The target was large ribosomal subunit protein bL21.

Target sequence: MYAVLVTGGKQYRVAQGETLRVEKLEVEAGNEIKFDTILMLGDSDGIKLGDALKGASVTAKVVAHGRADKVRIIKFRRRKHHMKRQGHRQYYTEIEITGIAGGDKK

Starting binder sequence: RNYYRLLAAGTAESLQEVLELLREDSPEAYRRFEERFFERFEAFAAEAPPAESEAEAERRFLQLVTDTLYEIIREMEQ

Predicted structure:
């Protein structure tokens, strides 16, 4: 069983027990958070979209917050030599998926 | 036949119908859709800038579903 959730304007495919980095969340490490914006659920009964997702949610535990390493700018050889590597660190939140609640419950 | 009308509508509900029909008609094509879609999803999620709204995020997501289903169904019918 997996879900596709939206947080911070980005989409993530998640499964129970998975740990992943997402856009920064304002939740202290050790606390749980609930994601209500679900775009898709997939299970043994198939993929669910739209009205079948009513009531769906994903719960996660916040593991840690951090800054990613510098993002390397991909160098394109476009006959320009004045652009150099730009260092930029992105804040992230590491979460562990603790549960996925499916849409229509029967 | 019914596939293409539903794909043209492009709503979450119409796409769900396509997925249900595809799963019944060809479990193999359904599996290929899921595999191909998530390969594309991973690349898209890594490269696309954050959406400005949840509605925009949903629209971009549903478009990717639509485009991928279109390809799988066209291939299945050949």
């Amino acid at each position: 069983m997996y879900a596709v959730l939206v947080t911070g304007g980005k989409q993530y495919r998640v499964a129970q027990g998975e740990t992943l980095r997402v856009e920064k969340l304002e939740v202290e490490a050790g606390n749980e958070i609930k994601f209500d914006t679900i775009l898709m659920l997939g299970d043994s009964d198939g993929i669910k979209l739209g009205d079948a997702l009513k009531g769906a949610s994903v719960t996660a535990k916040v593991v840690a917050h951090g800054r990613a390493d510098k993002v390397r700018i991909i160098k394109f050889r476009r006959r320009k030599h004045h652009m150099k590597r730009q260092g930029h660190r992105q804040y992230y939140t590491e979460i562990e998926i603790t549960g996925i609640a499916g849409g229509d419950k029967k | 036949r019914n596939y293409y009308r539903l794909l043209a509508a492009g709503t979450a509900e119409s796409l769900q119908e396509v997925l249900e029909l595809l799963r019944e008609d060809s479990p193999e094509a359904y599996r290929r859709f899921e595999e191909r879609f998530f390969e594309r999803f991973e690349a898209f999620a890594a490269e696309a800038p954050p959406a400005e709204s949840e509605a925009e995020a949903e629209r971009r997501f549903l478009q990717l579903v639509t485009d991928t289903l279109y390809e799988i169904i066209r291939e299945m019918e050949q």

All structures, and the effect of every sequence change, were inferred by computational prediction rather than measured.

Edited by A12L, R23D, Y30V and E54P, the starting minibinder was predicted to bind less strongly. Its Arg23 had hydrogen-bonded to the backbone of target Ser44 and Asp45, Tyr30 to that of Ile47, and Glu54 to Thr37. All these bonds disappeared, probably outweighing the closer fit of Leu12 against target Leu49. The starting design remained the incumbent.

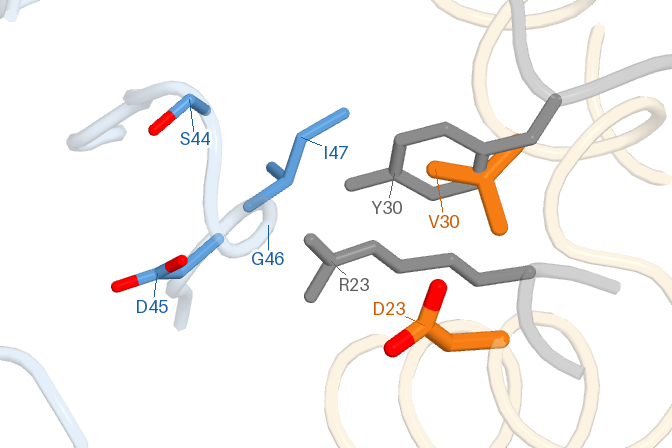
R23D and Y30V near target Ser44, Asp45 and Ile47, with old side chains gray, new ones orange and target residues blue. Throughout, dashed lines are the polar contacts of just the one model drawn; the text counts only contacts that most of the models share.

Q16E, E34V, F37Y and R60D, applied to the incumbent, yielded a roughly equivalent binder in the model and were not retained. Binder Glu16 added a hydrogen bond to the backbone of target Leu49, and Tyr37 lay against target Met40 as phenylalanine had. Val34 gave up the glutamate's bond to target Tyr2, so gains and losses may have cancelled.

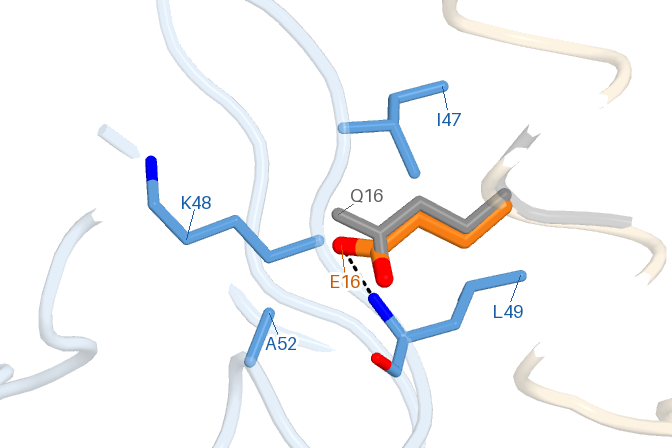
Q16E beside target Ile47, Lys48 and Leu49.

F33K, F37E, F41E and E54R rendered the binder far less potent in predicted binding. The three phenylalanines, all on the third helix, had covered target Ile47, Met40 and the strand residues Val4, Gln11, Tyr12 and Arg13. Charged groups are costly to bury against largely nonpolar surface, a likely cause, although the mutant had no reliable placement from which to read contacts.

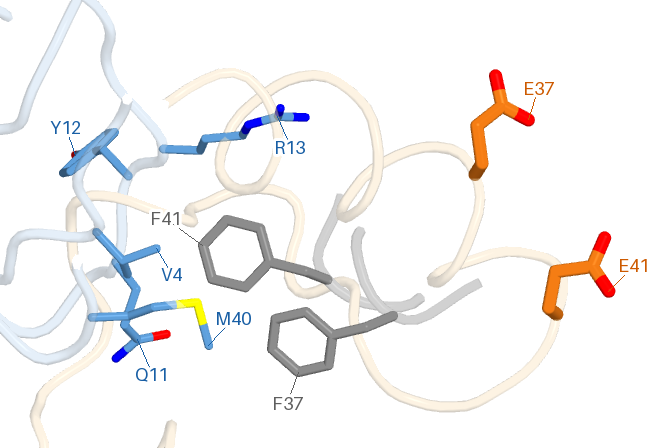
F41E and F37E laid onto the earlier design's pose, near target Val4, Gln11, Tyr12, Arg13 and Met40.

After E13L, Q16I, F38Y and E58T, predicted binding was greatly reduced. Binder Phe38 had reached target Tyr2, Val4, Arg13 and Met40, whereas tyrosine kept only Arg13, and the bond from binder Glu34 to Tyr2 broke. The added hydroxyl may have fitted poorly, but the other changes could share the blame: Leu13 found no partner, though Ile16 and Thr58 preserved their predecessors' packing.

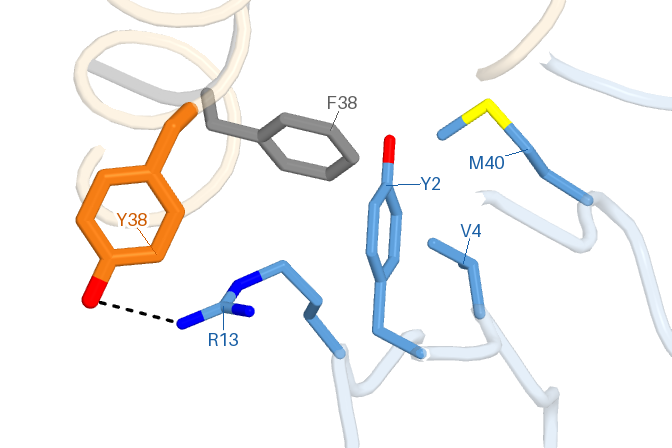
F38Y among target Tyr2, Val4, Arg13 and Met40.

When F37M and V65A were modeled, the complex was destabilized. Binder Phe37 had rested on target Met40 and Val65 had grazed it, but neither replacement held on. A salt bridge appeared between binder Glu42 and target Arg13, apparently too little to make up for uncovering the methionine.

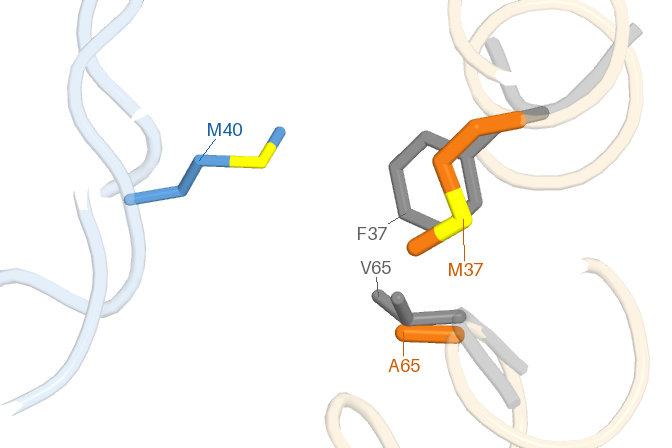
F37M and V65A beside target Met40.

R23N, A48V, A51S and F61I together disfavored binding in the prediction. Binder Asn23 lacked the arginine's reach and merely brushed target Asp45. In the binder's loop, Ser51 lost the backbone hydrogen bond to target Gly9, and neighboring Pro50 came away from Gly9 and Lys10. Ile61 still met target Val4, Leu39 and Met40, so the visible damage lay mainly in the other changes.

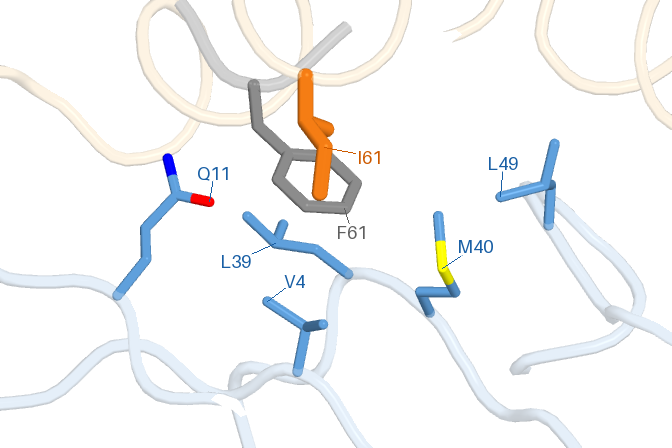
F61I among target Val4, Leu39 and Met40.

With E13R, F38Q, A45M and E58R, the binder was expected to bind less strongly. Its Gln38 kept only a glancing contact with target Arg13, suggesting that a polar amide was a poor substitute for a hydrophobic group here. Removing the like-charge pairing of binder Glu13 with target Asp51, and bringing Met45 against target Gln11 and Tyr12, did not rescue the mutant.

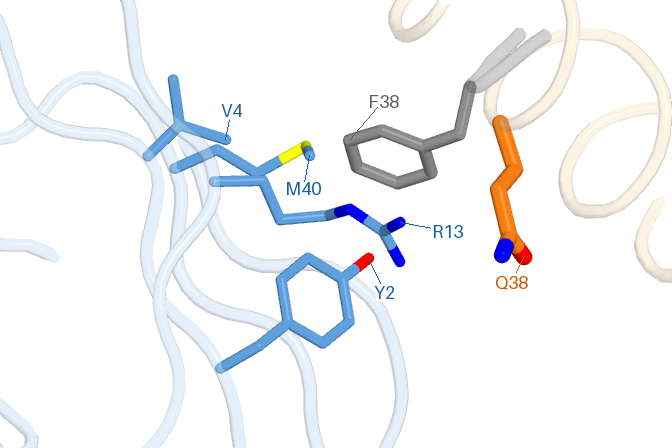
F38Q near target Tyr2, Val4, Arg13 and Met40.

E24A, Y30F, F38L and F44Y yielded a binder predicted to be about equal to the incumbent, which stayed in place. Without a hydroxyl, binder Phe30 made no hydrogen bond but lay against target Gly46 and Ile47. Leu38 packed only on target Tyr2, while binder Glu42 paired with Arg13, perhaps compensating for the smaller hydrophobic contact.

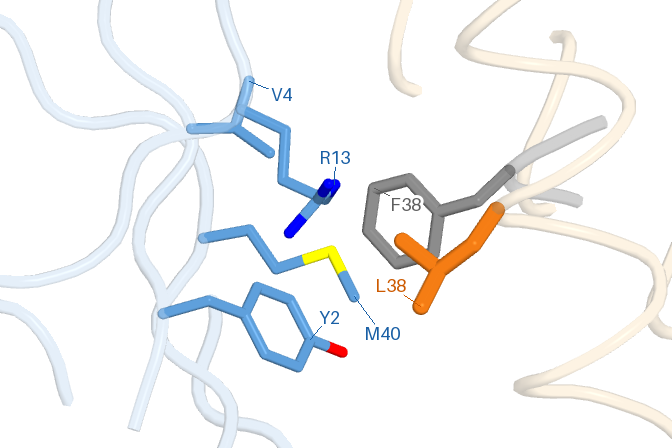
F38L with target Tyr2, Val4, Arg13 and Met40.

E34F, F41Q, A57Y and F61I made the binder much less potent in predicted binding, and no dependable complex emerged. Binder Phe41 and Phe61 had both covered target Val4, and little Ala57 had sat against target Val6. Removing two rings while forcing a third into an alanine's space plausibly spoiled the fit, but the individual effects could not be separated.

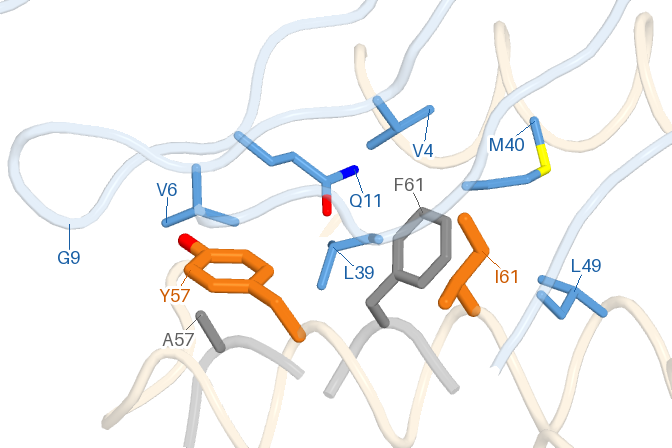
F61I and A57Y near target Val4, Val6, Leu39 and Met40.

Following L15I, E34I, E54L and F61L, computed binding was essentially unchanged, and the mutant was set aside. On the binder's fourth helix, Leu54 traded a hydrogen bond to target Thr37 for packing on Thr37 and Val6. Leu61 kept target Leu39 and Met40 but not Val4. Ile15 gained contact with target Leu49, while Ile34 lost Tyr2.

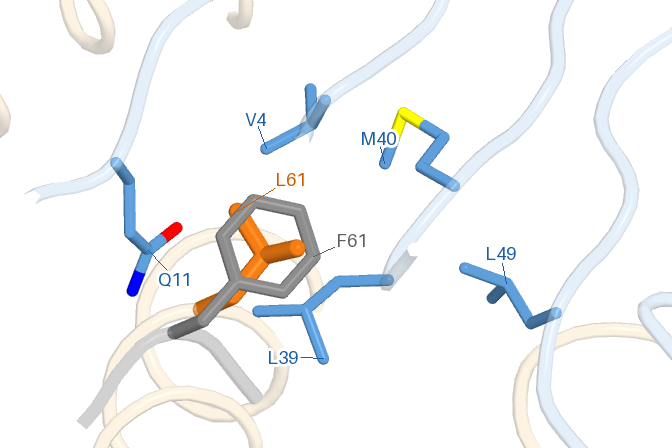
F61L near target Val4, Leu39 and Met40.

When E54V and R60E were modeled, the complex was stabilized, and this mutant became the incumbent. Binder Val54 packed on target Thr37 without the former hydrogen bond, and Glu60 only grazed target Gln11. New backbone hydrogen bonds joined binder Ala45 and Ala48 to target Lys10, and Ala57 to Gln11. The pair may have let the binder settle more snugly, though neither change was tested alone.

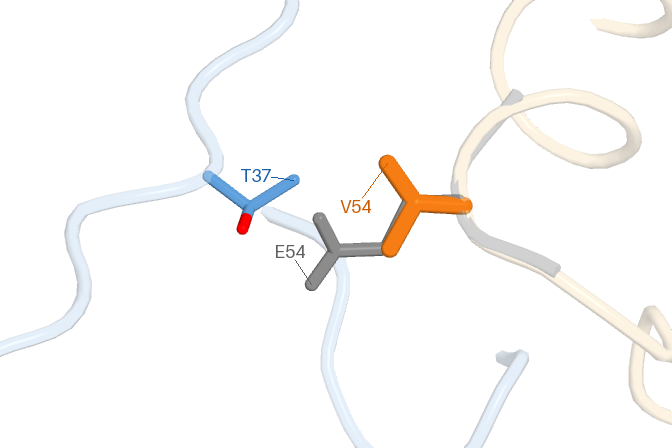
E54V beside target Thr37.

L19H, F33L, F37M and F61I strongly disfavored predicted binding relative to the new incumbent. Binder His19 lost target Leu49, Leu33 lost Ile47, Met37 lost Met40, and Ile61 lost Val4 and Gln11. The binder shifted on the target, shedding hydrogen bonds from its Arg23 to Ser44 and its Tyr30 to Ile47. The large hydrophobic side chains had probably been holding those polar partners in register.

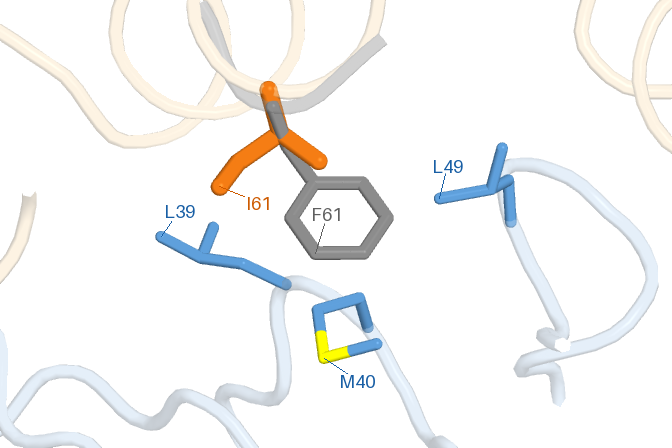
F61I near target Leu39, Met40 and Leu49, with the old binder laid onto the new pose.

Edited by E35A, F38L, E60A and Y70R, the binder was predicted to bind about as strongly, and the incumbent stood. Binder positions 35 and 70 had no lasting contact before or after. Leu38 again kept only target Tyr2 and was accompanied by the salt bridge from binder Glu42 to target Arg13. The tolerance of Ala60 hinted that the earlier gain had not required glutamate there.

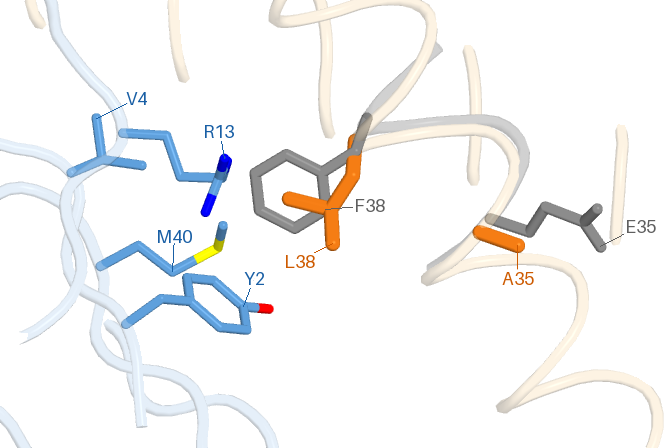
F38L and E35A, with target Tyr2, Val4, Arg13 and Met40.

Y30W and A51L yielded a much looser binder in the model. Binder Trp30 lay on target Gly46 and Ile47 without the tyrosine's hydrogen bond, and Leu51 kept the backbone bond to target Gly9. Binder Glu34 lost target Ile47, and Ala45 its bond to Lys10. Added bulk may have disturbed both sites, but these modest differences did not fully explain so large a decline.

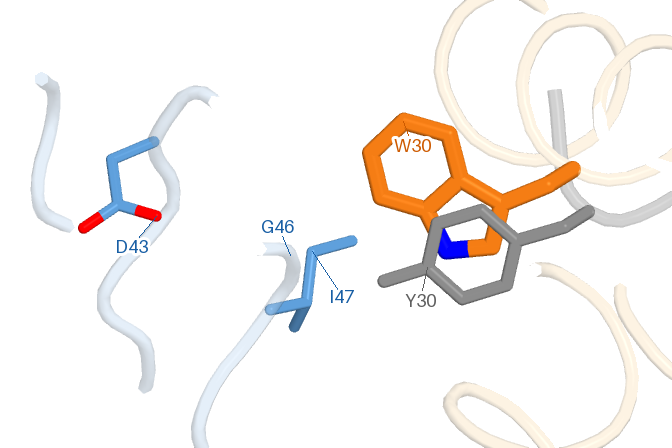
Y30W near target Asp43, Gly46 and Ile47.

F37Y and F41Q rendered the binder less potent in predicted binding. Its Tyr37 still covered target Met40, but Gln41 only skimmed Val4 and Gln11, abandoning Tyr12 and Arg13. Both backbone bonds from the binder to target Lys10 also vanished. Since F37Y had appeared in a neutral mutant, loss of the ring at 41 was the likelier cause.

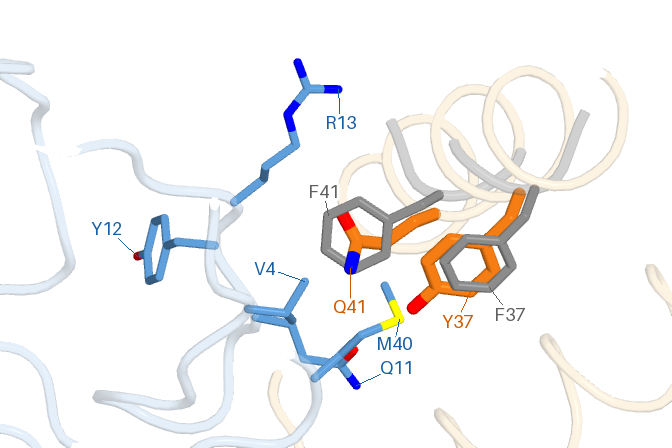
F41Q and F37Y near target Val4, Gln11, Tyr12, Arg13 and Met40.

After F38L and F44W, predicted binding was about the same, and the pair was not kept. Binder Trp44 packed against target Gln11, which phenylalanine had only brushed, with no evident net benefit. Leu38 once more retained only target Tyr2 as binder Glu42 bridged to Arg13, supporting the idea of an even exchange.

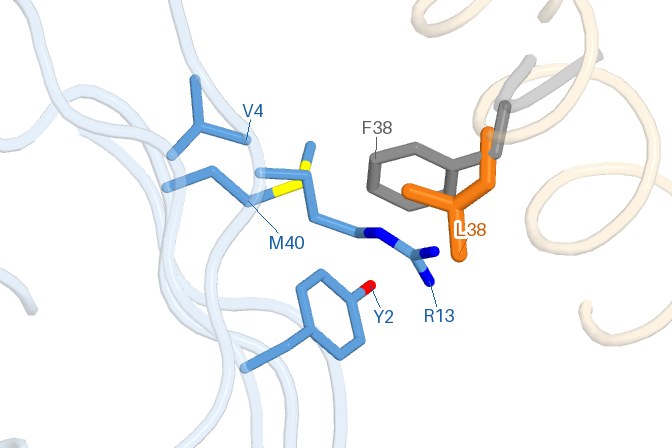
F38L beside target Tyr2, Val4, Arg13 and Met40.

When R23K, F41H, A45M and A57K were modeled, the complex was severely destabilized. Binder Lys23 bonded to the backbone of target Asp45 but not Ser44, and His41 bonded to Gln11 but left Tyr12 and Arg13. Met45 and Lys57 made new contacts around target Gln11, yet the alanines' backbone bonds were gone. Long side chains at these close approaches may have pushed the partners out of alignment.

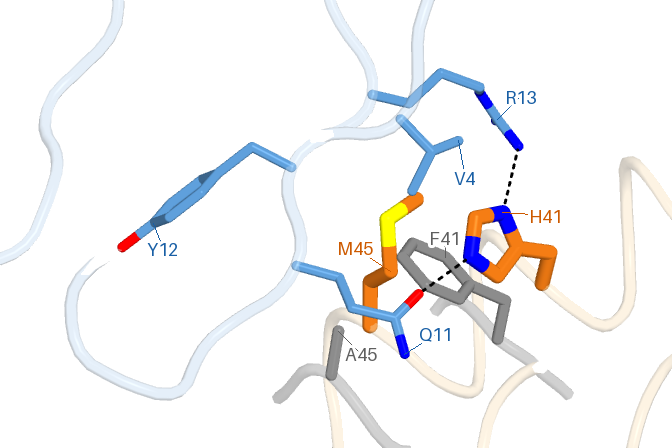
F41H and A45M near target Val4, Gln11, Tyr12 and Arg13.

E13N, Q16L, Y30F and F38L favored binding in the prediction, and the mutant replaced the incumbent. On the binder's second helix, Glu13 had placed a negative charge near target Asp51, whereas neutral Asn13 hydrogen-bonded to its side chain and backbone. Leu16 exchanged the glutamine's backbone bonds for packing on target Leu49. Phe30 and Leu38 behaved as before, with binder Glu42 again bridging to target Arg13. Because those two had appeared together in a neutral mutant, the changes at 13 and 16 were the more probable source of the gain.

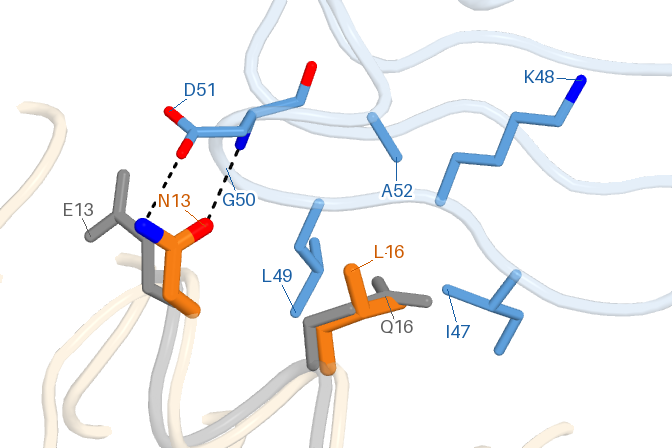
Q16L and E13N near target Lys48, Leu49 and Asp51.

This mutant was the best design overall. It carried E13N, Q16L, Y30F, F38L, E54V and R60E, had a confidently modeled interface, and was predicted to bind far better than the starting design.

Final binder sequence: RNYYRLLAAGTANSLLEVLELLREDSPEAFRRFEERFLERFEAFAAEAPPAESVAEAEREFLQLVTDTLYEIIREMEQ

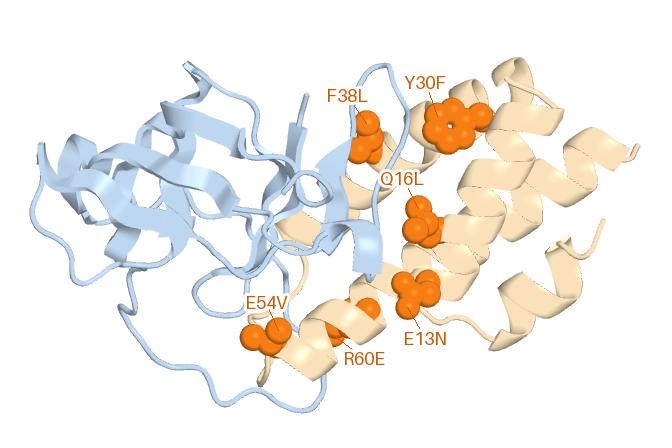
The whole final complex, with the target pale blue, the binder pale orange and side chains that differ from the start as orange spheres.

The predictions favored broad hydrophobic cover over the target's strands: binder Phe41 across Val4, Gln11, Tyr12 and Arg13, an aromatic ring at 37 on Met40, and phenylalanine at 61 on Val4, Leu39 and Met40. Leucine was tolerated at 61 and at 38, where it accompanied a salt bridge from binder Glu42 to target Arg13. Valine suited position 54, opposite target Thr37.

Along the target's loop from Ser44 to Leu49, the favored arrangement set binder Leu16, Leu19, Phe30 and Phe33 against Ile47 and Leu49, with Arg23 reaching the backbone of Ser44 and Asp45. A neutral hydrogen-bonding side chain at binder position 13 complemented target Asp51, and alanines at 45, 48, 51 and 57 left room for backbone bonds with target Gly9, Lys10 and Gln11.

Mutants fared worse in the predictions when they replaced Arg23, put polar groups at 38 or 41, removed the ring at 37, placed isoleucine at 61, or enlarged those alanines. These are the changes to avoid, with the caution that each was seen only in combination with others.